The target was osmotically inducible protein OsmC from Bacteroidota, a member of a family known for detoxifying peroxides. Its site was a mostly helical surface where lysines and an arginine lay alongside hydrophobic side chains, a tyrosine and an aspartate.

The target sequence, which may be one domain of the protein: MKVSLNWKEALAFDATGEDGHVVRIDTSKESGGLDSGMNPKRLLLASLCGCSAIDVIDILNKMKVTFSKLEVTAEADQTEEHPKTFTHIDLVYHCDVQPEDEDKLKRAVSLSMDKYCGISAMLAKHCPINYSTQLI

The starting design, a 94-residue minibinder: GLEELRELLERLEAAYAGVEQGDHAAEKEFFDLMLEFYGEASEAYPGLLDDEEFRRLLDETVEYFGKDKQKMLEAFKEFIEFAKELIAAAEAAQ

In silico complex, binder last:
């Protein structure tokens, strides 16, 4: 697996995968950036959410659970001292599964976060990661 | 329905044999097939599917997945018997 990061201007970069897909990385204007892309730490949280959401959708489809909406939010606090690292991460999975399928949603999330998600496995070595589900 | 469950059982048995022969990809394939079997069975034969037993078997499989090949194979074999019993019940109900 390979990613190339190309500086564009100021503190803005394009991260390109081997498949040609691009993500813009930047920071806030207050930090000297152009606010033109995602902050690296937020991108790390987005990657965690994305890695797990892919698992959850795949598992729910295999179990023939019907849904039309899924949103995953991640929140994290950081240390006060440098280097500022995450002290914990909290994920919430918002999904419109039927009430009778709520246990299947919870099962899909736990299978992803506890077993399949490689990003969760890596980050869990650093800090606690908590997760919950919410029917919408 | 019953035809799909029989096909899934054949694939479960093939994946089991693959794990016995050291094919690590067959471990994940078996696990994915467990989920697919459950989905098909709960759609086609909800009254024959023992949800509590499925959850027990899934938890047992997850416990040993990638950690203990012999115990994992015992859990896989137990699931194959569960699948055979469900299919037999569905055949009797036709």
């Amino acid at each position: 697996m390979k990613v190339s990061l190309n500086w564009k201007e100021a503190l803005a970069f394009d991260a390109t995968g081997e498949d040609g897909h691009v993500v813009r990385i930047d920071t806030s204007k207050e930090s000297g950036g152009l606010d033109s892309g995602m902050n690296p730490k937020r991108l790390l949280l987005a990657s965690l959410c994305g890695c797990s959401a892919i698992d959850v959708i795949d598992i729910l489809n295999k179990m023939k659970v019907t849904f039309s909406k899924l949103e995953v939010t991640a929140e994290a606090d950081q240390t006060e001292e440098h280097p500022k690292t995450f002290t914990h991460i909290d994920l919430v999975y918002h999904c419109d599964v039927q009430p009778e399928d709520e246990d299947k949603l919870k099962r899909a999330v736990s299978l992803s976060m506890d077993k399949y998600c490689g990003i969760s496995a890596m980050l869990a070595k650093h800090c606690p990661i908590n997760y919950s589900t919410q029917l919408i | 329905g019953l035809e799909e469950l029989r096909e899934l059982l054949e694939r479960l048995e093939a994946a089991y044999a693959g794990v016995e022969q050291g094919d690590h990809a067959a471990e994940k394939e078996f696990f994915d097939l467990m989920l697919e079997f459950y989905g098909e069975a709960s759609e086609a034969y909800p009254g024959l599917l023992d949800d509590e037993e499925f959850r027990r078997l899934l938890d047992e499989t997850v416990e040993y997945f990638g950690k203990d090949k012999q115990k994992m194979l015992e859990a896989f074999k137990e699931f194959i018997e569960f699948a055979k019993e469900l299919i037999a019940a569905a055949e009797a109900a036709q």

All structures and binding outcomes here were computed, not measured.

In the starting model, the binder's second helix lay against target Ile59, Lys62, Met63 and Lys64, while its third helix and the following loop faced target Asp103, Arg107 and Lys115. Each trial edited the running best, and its edits were carried forward only if predicted binding improved.

The first trial was Glu36Lys+Asp59Tyr. Binder Glu36, in the second helix, had rested against target Lys62, and binder Asp59, in the third, had formed a salt bridge with target Arg107. Predicted engagement of the target waned sharply. The variant could not be placed reliably on the target. Adding a positive charge and removing two negative ones probably suited this basic surface poorly, though the trial could not separate the edits.

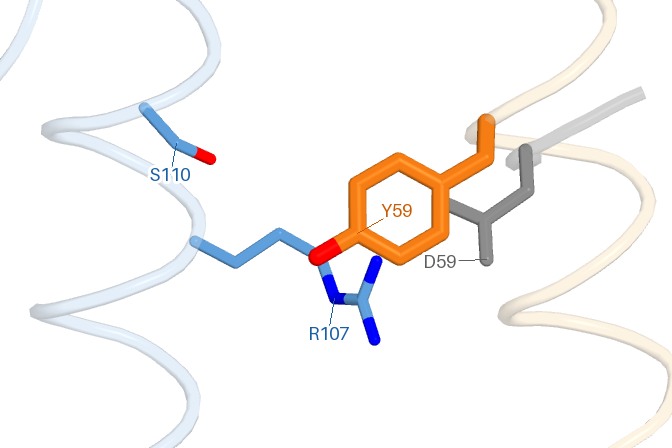
Asp59Tyr beside target Arg107 and Ser110, with the old side chain in gray, the new one in orange and target residues in blue. Each close-up shows one of several predicted models, with close polar atoms joined by dashes; some don't hold up in repeat predictions, and the text doesn't count them.

Leu35Gln changed a second-helix leucine that nestled against target Ile59, Lys62 and Met63. The edit made predicted binding much weaker. No trustworthy bound arrangement emerged. A polar amide is costly to bury without hydrogen-bond partners, which likely made glutamine a poor match for this greasy patch.

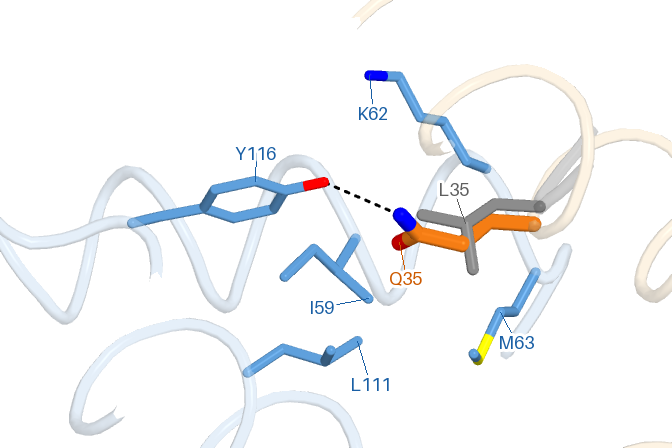
Leu35Gln with target Ile59, Lys62, Met63, Leu111 and Tyr116.

One helical turn away, Phe31Val replaced a ring that only grazed target Tyr116. In terms of predicted binding, it made the binder far superior to the running best, and it was carried forward. The valine settled against target Leu111, and neighboring binder Asp32 gained a hydrogen bond to target Tyr116. The smaller hydrophobic side chain may have let this part of the helix seat more snugly.

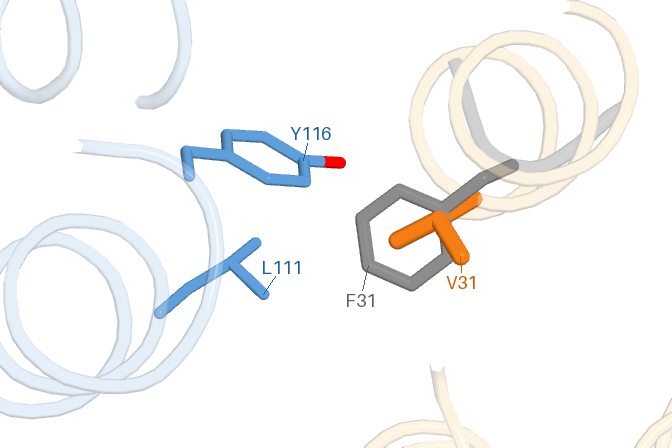
Phe31Val with target Leu111 and Tyr116.

Val31Arg then changed the same position, where the valine leaned on target Leu111. In its presence, modelled binding appeared greatly diminished, so Val31 stayed. There was no dependable complex to inspect, but a long, charged side chain was presumably ill suited to a spot that accommodated a compact nonpolar one.

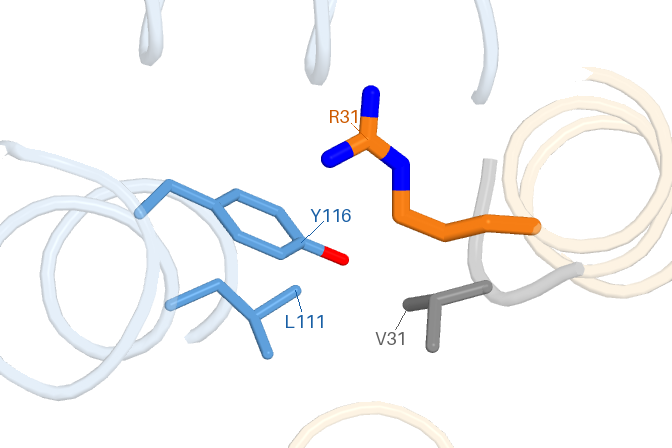
Val31Arg with target Leu111 and Tyr116.

Glu43Asp shortened a second-helix side chain that lay against Lys64, in a target loop, and formed a salt bridge with it. With this edit applied, binding was expected to weaken, and it was not kept. Aspartate preserved both interactions, so the contacts did not explain the loss. Its shorter reach may have made the pairing less comfortable.

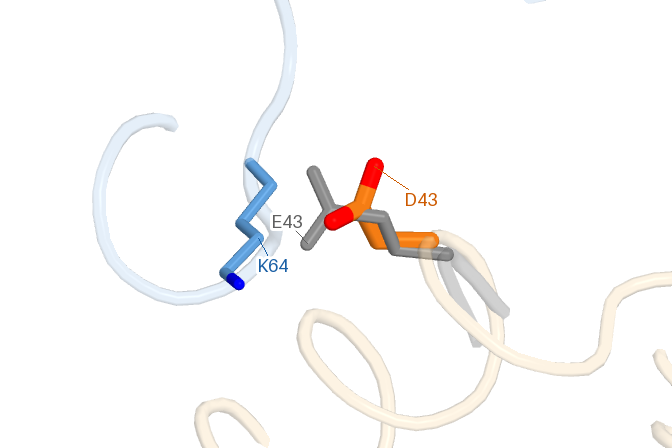
Glu43Asp with target Lys64.

Asp32Glu+Glu43Gln altered two acids on the second helix. Binder Asp32 had touched target Lys62 and hydrogen-bonded to target Tyr116, while sitting near the like charge of target Asp58. Binder Glu43 had paired with target Lys64. The variant was predicted to bind far less avidly than the running best. Gln43 stayed against the lysine and made a hydrogen bond in place of the salt bridge. Glu32 remained near the target's aspartate but lost the bond to its tyrosine, a plausible cost that this paired trial could not isolate.

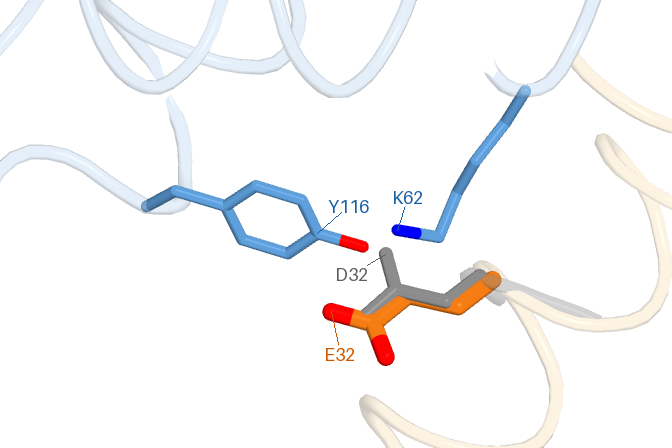
Asp32Glu with target Lys62 and Tyr116.

Tyr38Gln removed a second-helix ring that lay across target Met63 and Lys104. Computed engagement of the target fell steeply. Glutamine only brushed those residues, and although binder Asp32 was no longer close to target Asp58, that did not compensate. The broad aromatic face probably covered the methionine and the lysine's hydrocarbon stem in a way a slender polar chain could not.

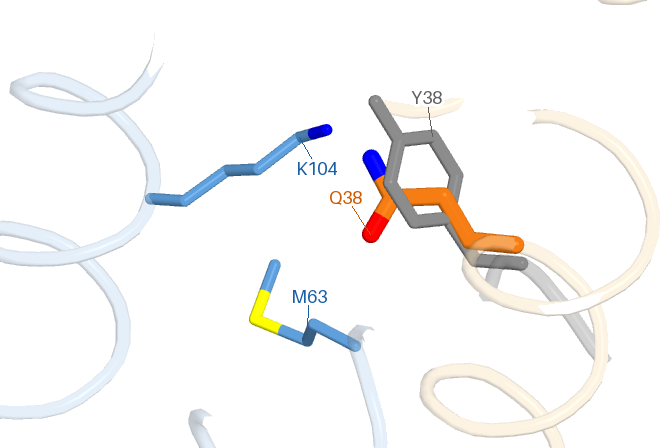
Tyr38Gln with target Met63 and Lys104.

Phe65Trp enlarged a ring in the loop after the binder's third helix. The phenylalanine had rested on target Lys115 and Tyr116, with a backbone hydrogen bond to the lysine. The edit made predicted binding stronger and joined Phe31Val in the running best. Tryptophan kept the same contacts, while two close approaches between positive charges disappeared: binder Arg55 with target Arg107, and binder Lys67 with target Lys115. A larger packing surface, less repulsion or both could have accounted for the gain.

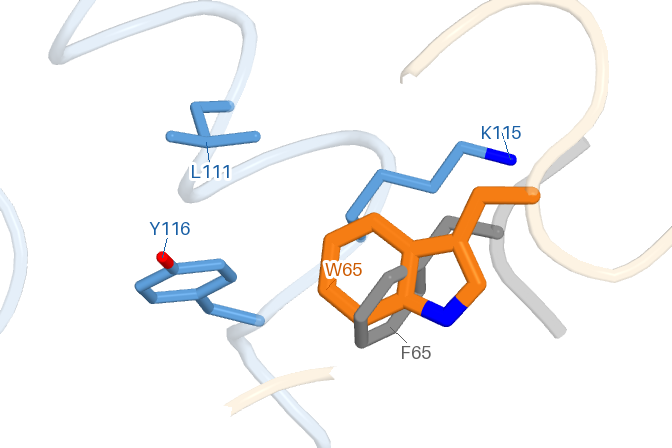
Phe65Trp with target Leu111, Lys115 and Tyr116.

Asp59Asn neutralized the binder's salt-bridge partner for target Arg107. In modelled binding, it left the binder on par with the running best, so Asp59 was retained. Asparagine hydrogen-bonded to the same arginine, suggesting that a polar group of similar shape could stand in for the charge.

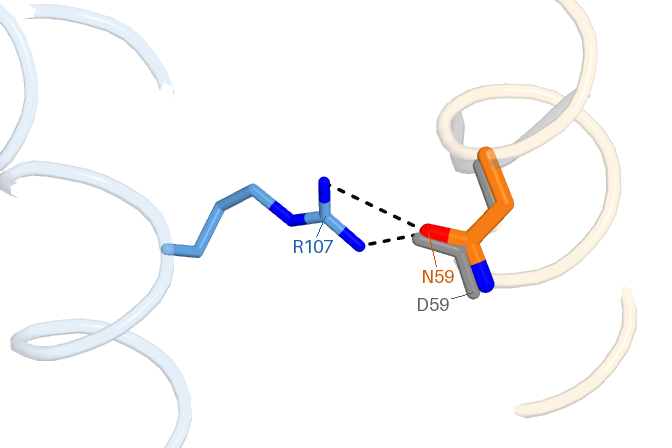
Asp59Asn with target Arg107.

Phe54Ile+Asp59Glu changed two third-helix residues, a phenylalanine in faint contact with target Met63 and the aspartate paired with target Arg107. With both edits present, predicted binding appeared much diminished. Ile54 had no lasting contact with the target, Glu59 kept the salt bridge, and binder Val31 regained a contact with target Leu111 that came and went between models. These small shifts hardly explained so large a drop. The ring may have supported the binder's own fold, or the longer acid may have fitted awkwardly.

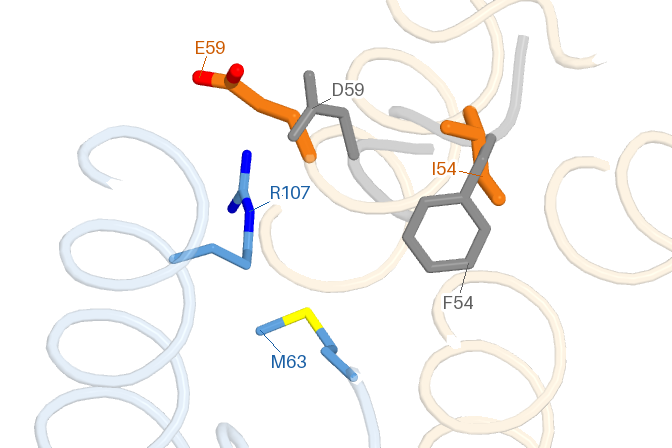
Phe54Ile+Asp59Glu with target Met63 and Arg107.

Lys28Glu+Leu35Phe returned to the second helix, where binder Lys28 lay on target Tyr116 and binder Leu35 met target Ile59, Lys62 and Met63. When the pair was applied, the hold on the target was expected to weaken greatly. Glu28 made no consistent contact. Phe35 kept the leucine's partners and also reached target Leu111, and binder Asp32 gained a salt bridge with target Lys62, but binder Arg55 again approached target Arg107. Lost packing on the tyrosine or crowding by the new ring might have outweighed the added contacts.

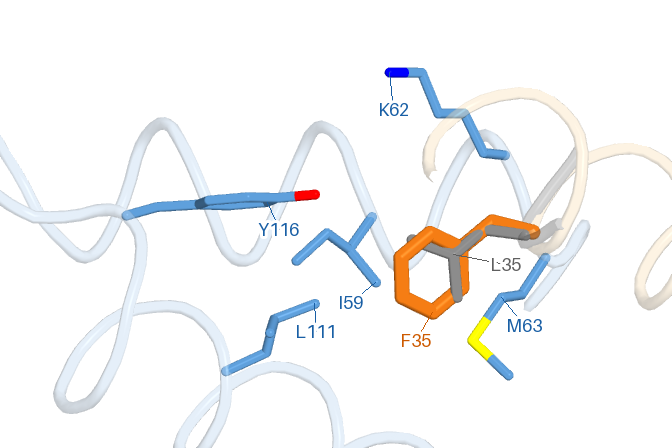
Leu35Phe with target Ile59, Lys62, Met63, Leu111 and Tyr116.

Lys28Glu+Leu35Met edited the same two residues, the lysine on target Tyr116 and the leucine on the patch around target Met63. This variant was predicted to bind much less tightly than the running best. Here Glu28 still lay against the tyrosine, but Met35 kept only target Met63, losing Ile59 and Lys62. Binder Asp32 bridged to target Lys62 and was clear of target Asp58, without rescuing the design. Flexible methionine may have filled the patch less well than branched leucine, though the charge reversal could also have been responsible.

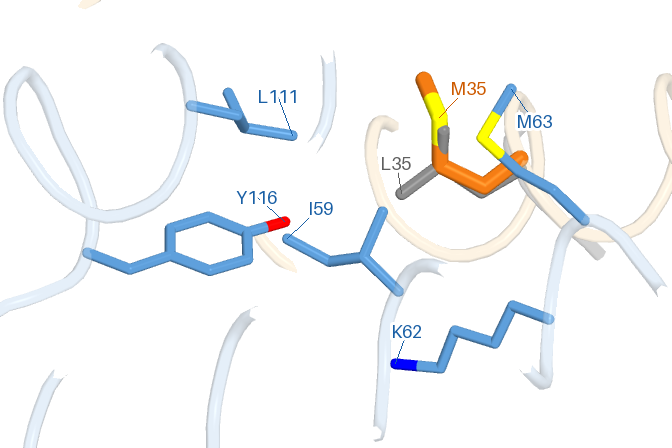
Leu35Met with target Ile59, Lys62, Met63, Leu111 and Tyr116.

Lys28Glu+Gly66Asp combined the same edit beside target Tyr116 with a change to a binder loop glycine that had no regular partner on the target. Predicted engagement waned dramatically. Glu28 only skimmed the tyrosine and Asp66 scarcely reached target Lys115. Binder Asp32 again bridged to target Lys62, and binder Arg55 sat near target Arg107. Lys28Glu was now common to three large losses, which made it a suspect, but it was never tried alone, and replacing a flexible glycine could have strained the loop.

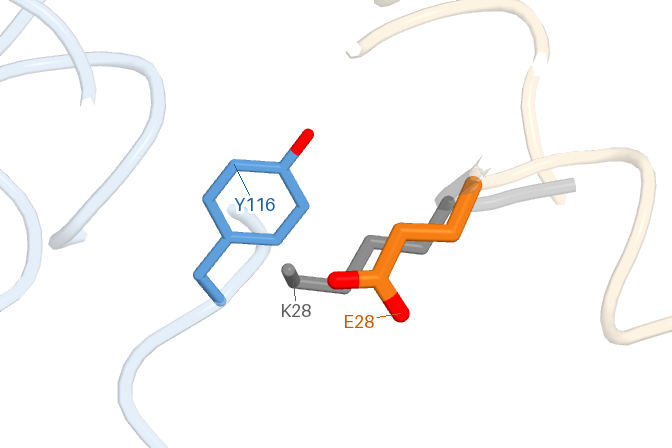
Lys28Glu with target Tyr116.

Lys28Gly+Val62Tyr removed the side chain resting on target Tyr116 and enlarged a third-helix valine that touched target Lys115. The pair made computed binding weaker and was dropped. Tyr62 spread over target Arg107, Ser110, Asp114 and Lys115, with a hydrogen bond to Asp114 and a backbone one to Lys115. Binder Phe54 also settled on target Met63, and binder Trp65 on target Leu111. Gly28, however, had little contact with target Tyr116. That loss, with glycine's tendency to destabilize helices, may have cost more than the new contacts returned.

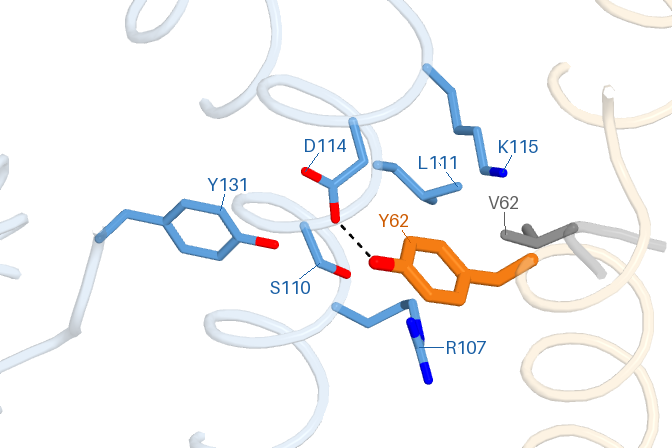
Val62Tyr with target Arg107, Ser110, Leu111, Asp114, Lys115 and Tyr131.

Asp51Glu+Arg55Phe lay on the third helix. Binder Asp51 had made no persistent contact, while binder Arg55 had formed a salt bridge with target Asp103. In terms of predicted binding, the pair made the binder superior to the running best, and both edits were carried forward. Phe55 gave up the salt bridge and lay against target Met63, Lys104 and Arg107, while Glu51 just brushed target Lys104. Binder Val31 touched target Leu111 again, and binder Leu58 lost contact with target Arg107. Trading a positive charge for a ring among basic neighbors seemed the likelier source of the gain, although neither edit was tested separately.

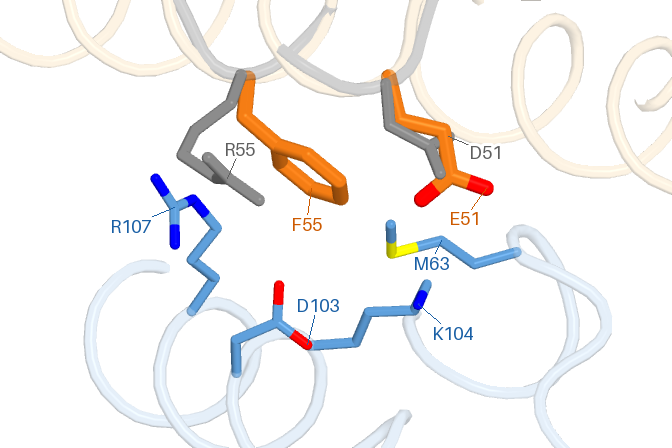
Asp51Glu+Arg55Phe with target Met63, Asp103, Lys104 and Arg107.

Asp59Tyr, this time alone, replaced the binder aspartate bridging to target Arg107. In its presence, modelled binding appeared diminished, and the aspartate stayed. The tyrosine found no stable contact with the target. Since asparagine had been tolerated here, the likely cost was leaving the arginine without this polar partner.

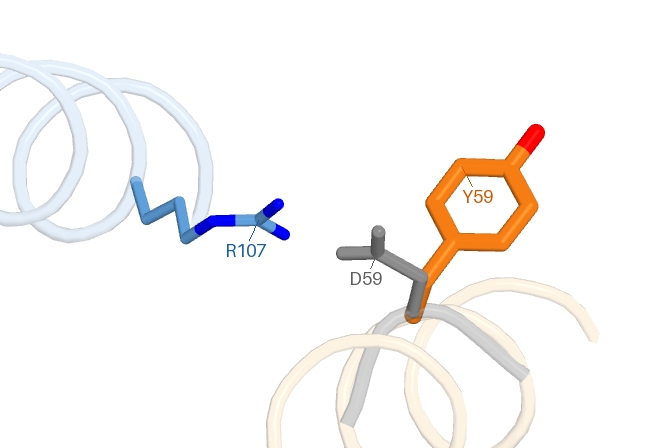
Asp59Tyr with target Arg107.

Glu43Gln, also on its own, removed the charge from the binder glutamate paired with target Lys64. When it was applied, binding was expected to persist about unchanged, and the running best kept Glu43. Glutamine lay against the lysine and hydrogen-bonded to it. Together with the loss for aspartate, this suggested that length mattered more than charge here. It also pointed to Asp32Glu as the probable cause of the drop with Asp32Glu+Glu43Gln, though that pair was tested on an earlier design.

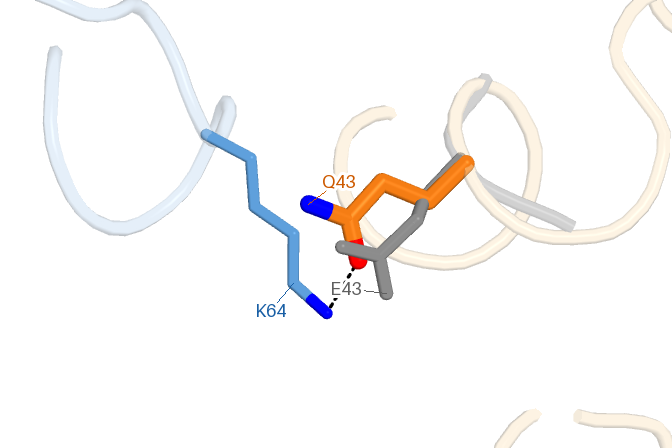
Glu43Gln with target Lys64.

The best design overall carried Phe31Val+Asp51Glu+Arg55Phe+Phe65Trp. It was predicted to bind far better than the start, with a confidently modelled interface.

Its sequence: GLEELRELLERLEAAYAGVEQGDHAAEKEFVDLMLEFYGEASEAYPGLLDEEEFFRLLDETVEYWGKDKQKMLEAFKEFIEFAKELIAAAEAAQ

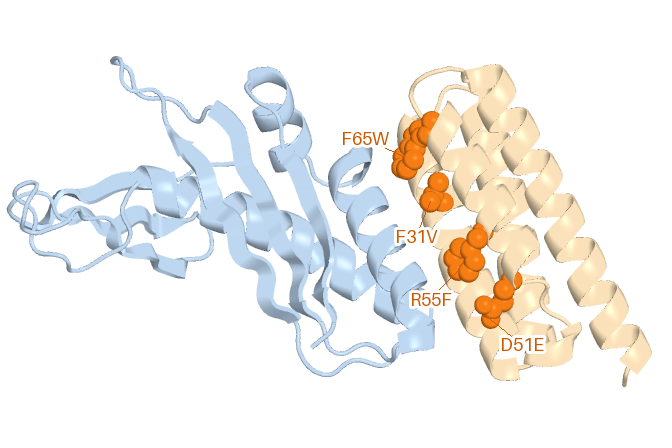
The whole final complex, with the target in pale blue, the binder in pale orange and the side chains that differ from the start as orange spheres.

Taken together, the predictions favored a binder with well-fitted hydrophobic side chains at the heart of the interface. On the second helix, that meant a compact Val31 against target Leu111, Leu35 against target Ile59, Lys62 and Met63, and an aromatic Tyr38 across target Met63 and Lys104. Further along, they favored a large ring, Trp65, on target Lys115 and Tyr116, with binder Val62 beside the same lysine. Binder Phe55 on target Met63, Lys104 and Arg107 probably helped too, though it arrived together with Glu51.

Around this core, the predictions favored polar side chains of suitable reach: aspartate at binder position 32 for target Tyr116, glutamate or glutamine at 43 for target Lys64, and aspartate or asparagine at 59 for target Arg107. Binder Glu40 also bridged to target Lys64 but was never varied, and the case for keeping binder Lys28, Asp32, Glu36 and Phe54 rested on paired edits. The changes to avoid, according to the models, were bulk or positive charge at binder position 31, glutamine in place of the packing residues at 35 and 38, a shorter acid at 43, tyrosine at 59 and, less certainly, glutamate or glycine at 28.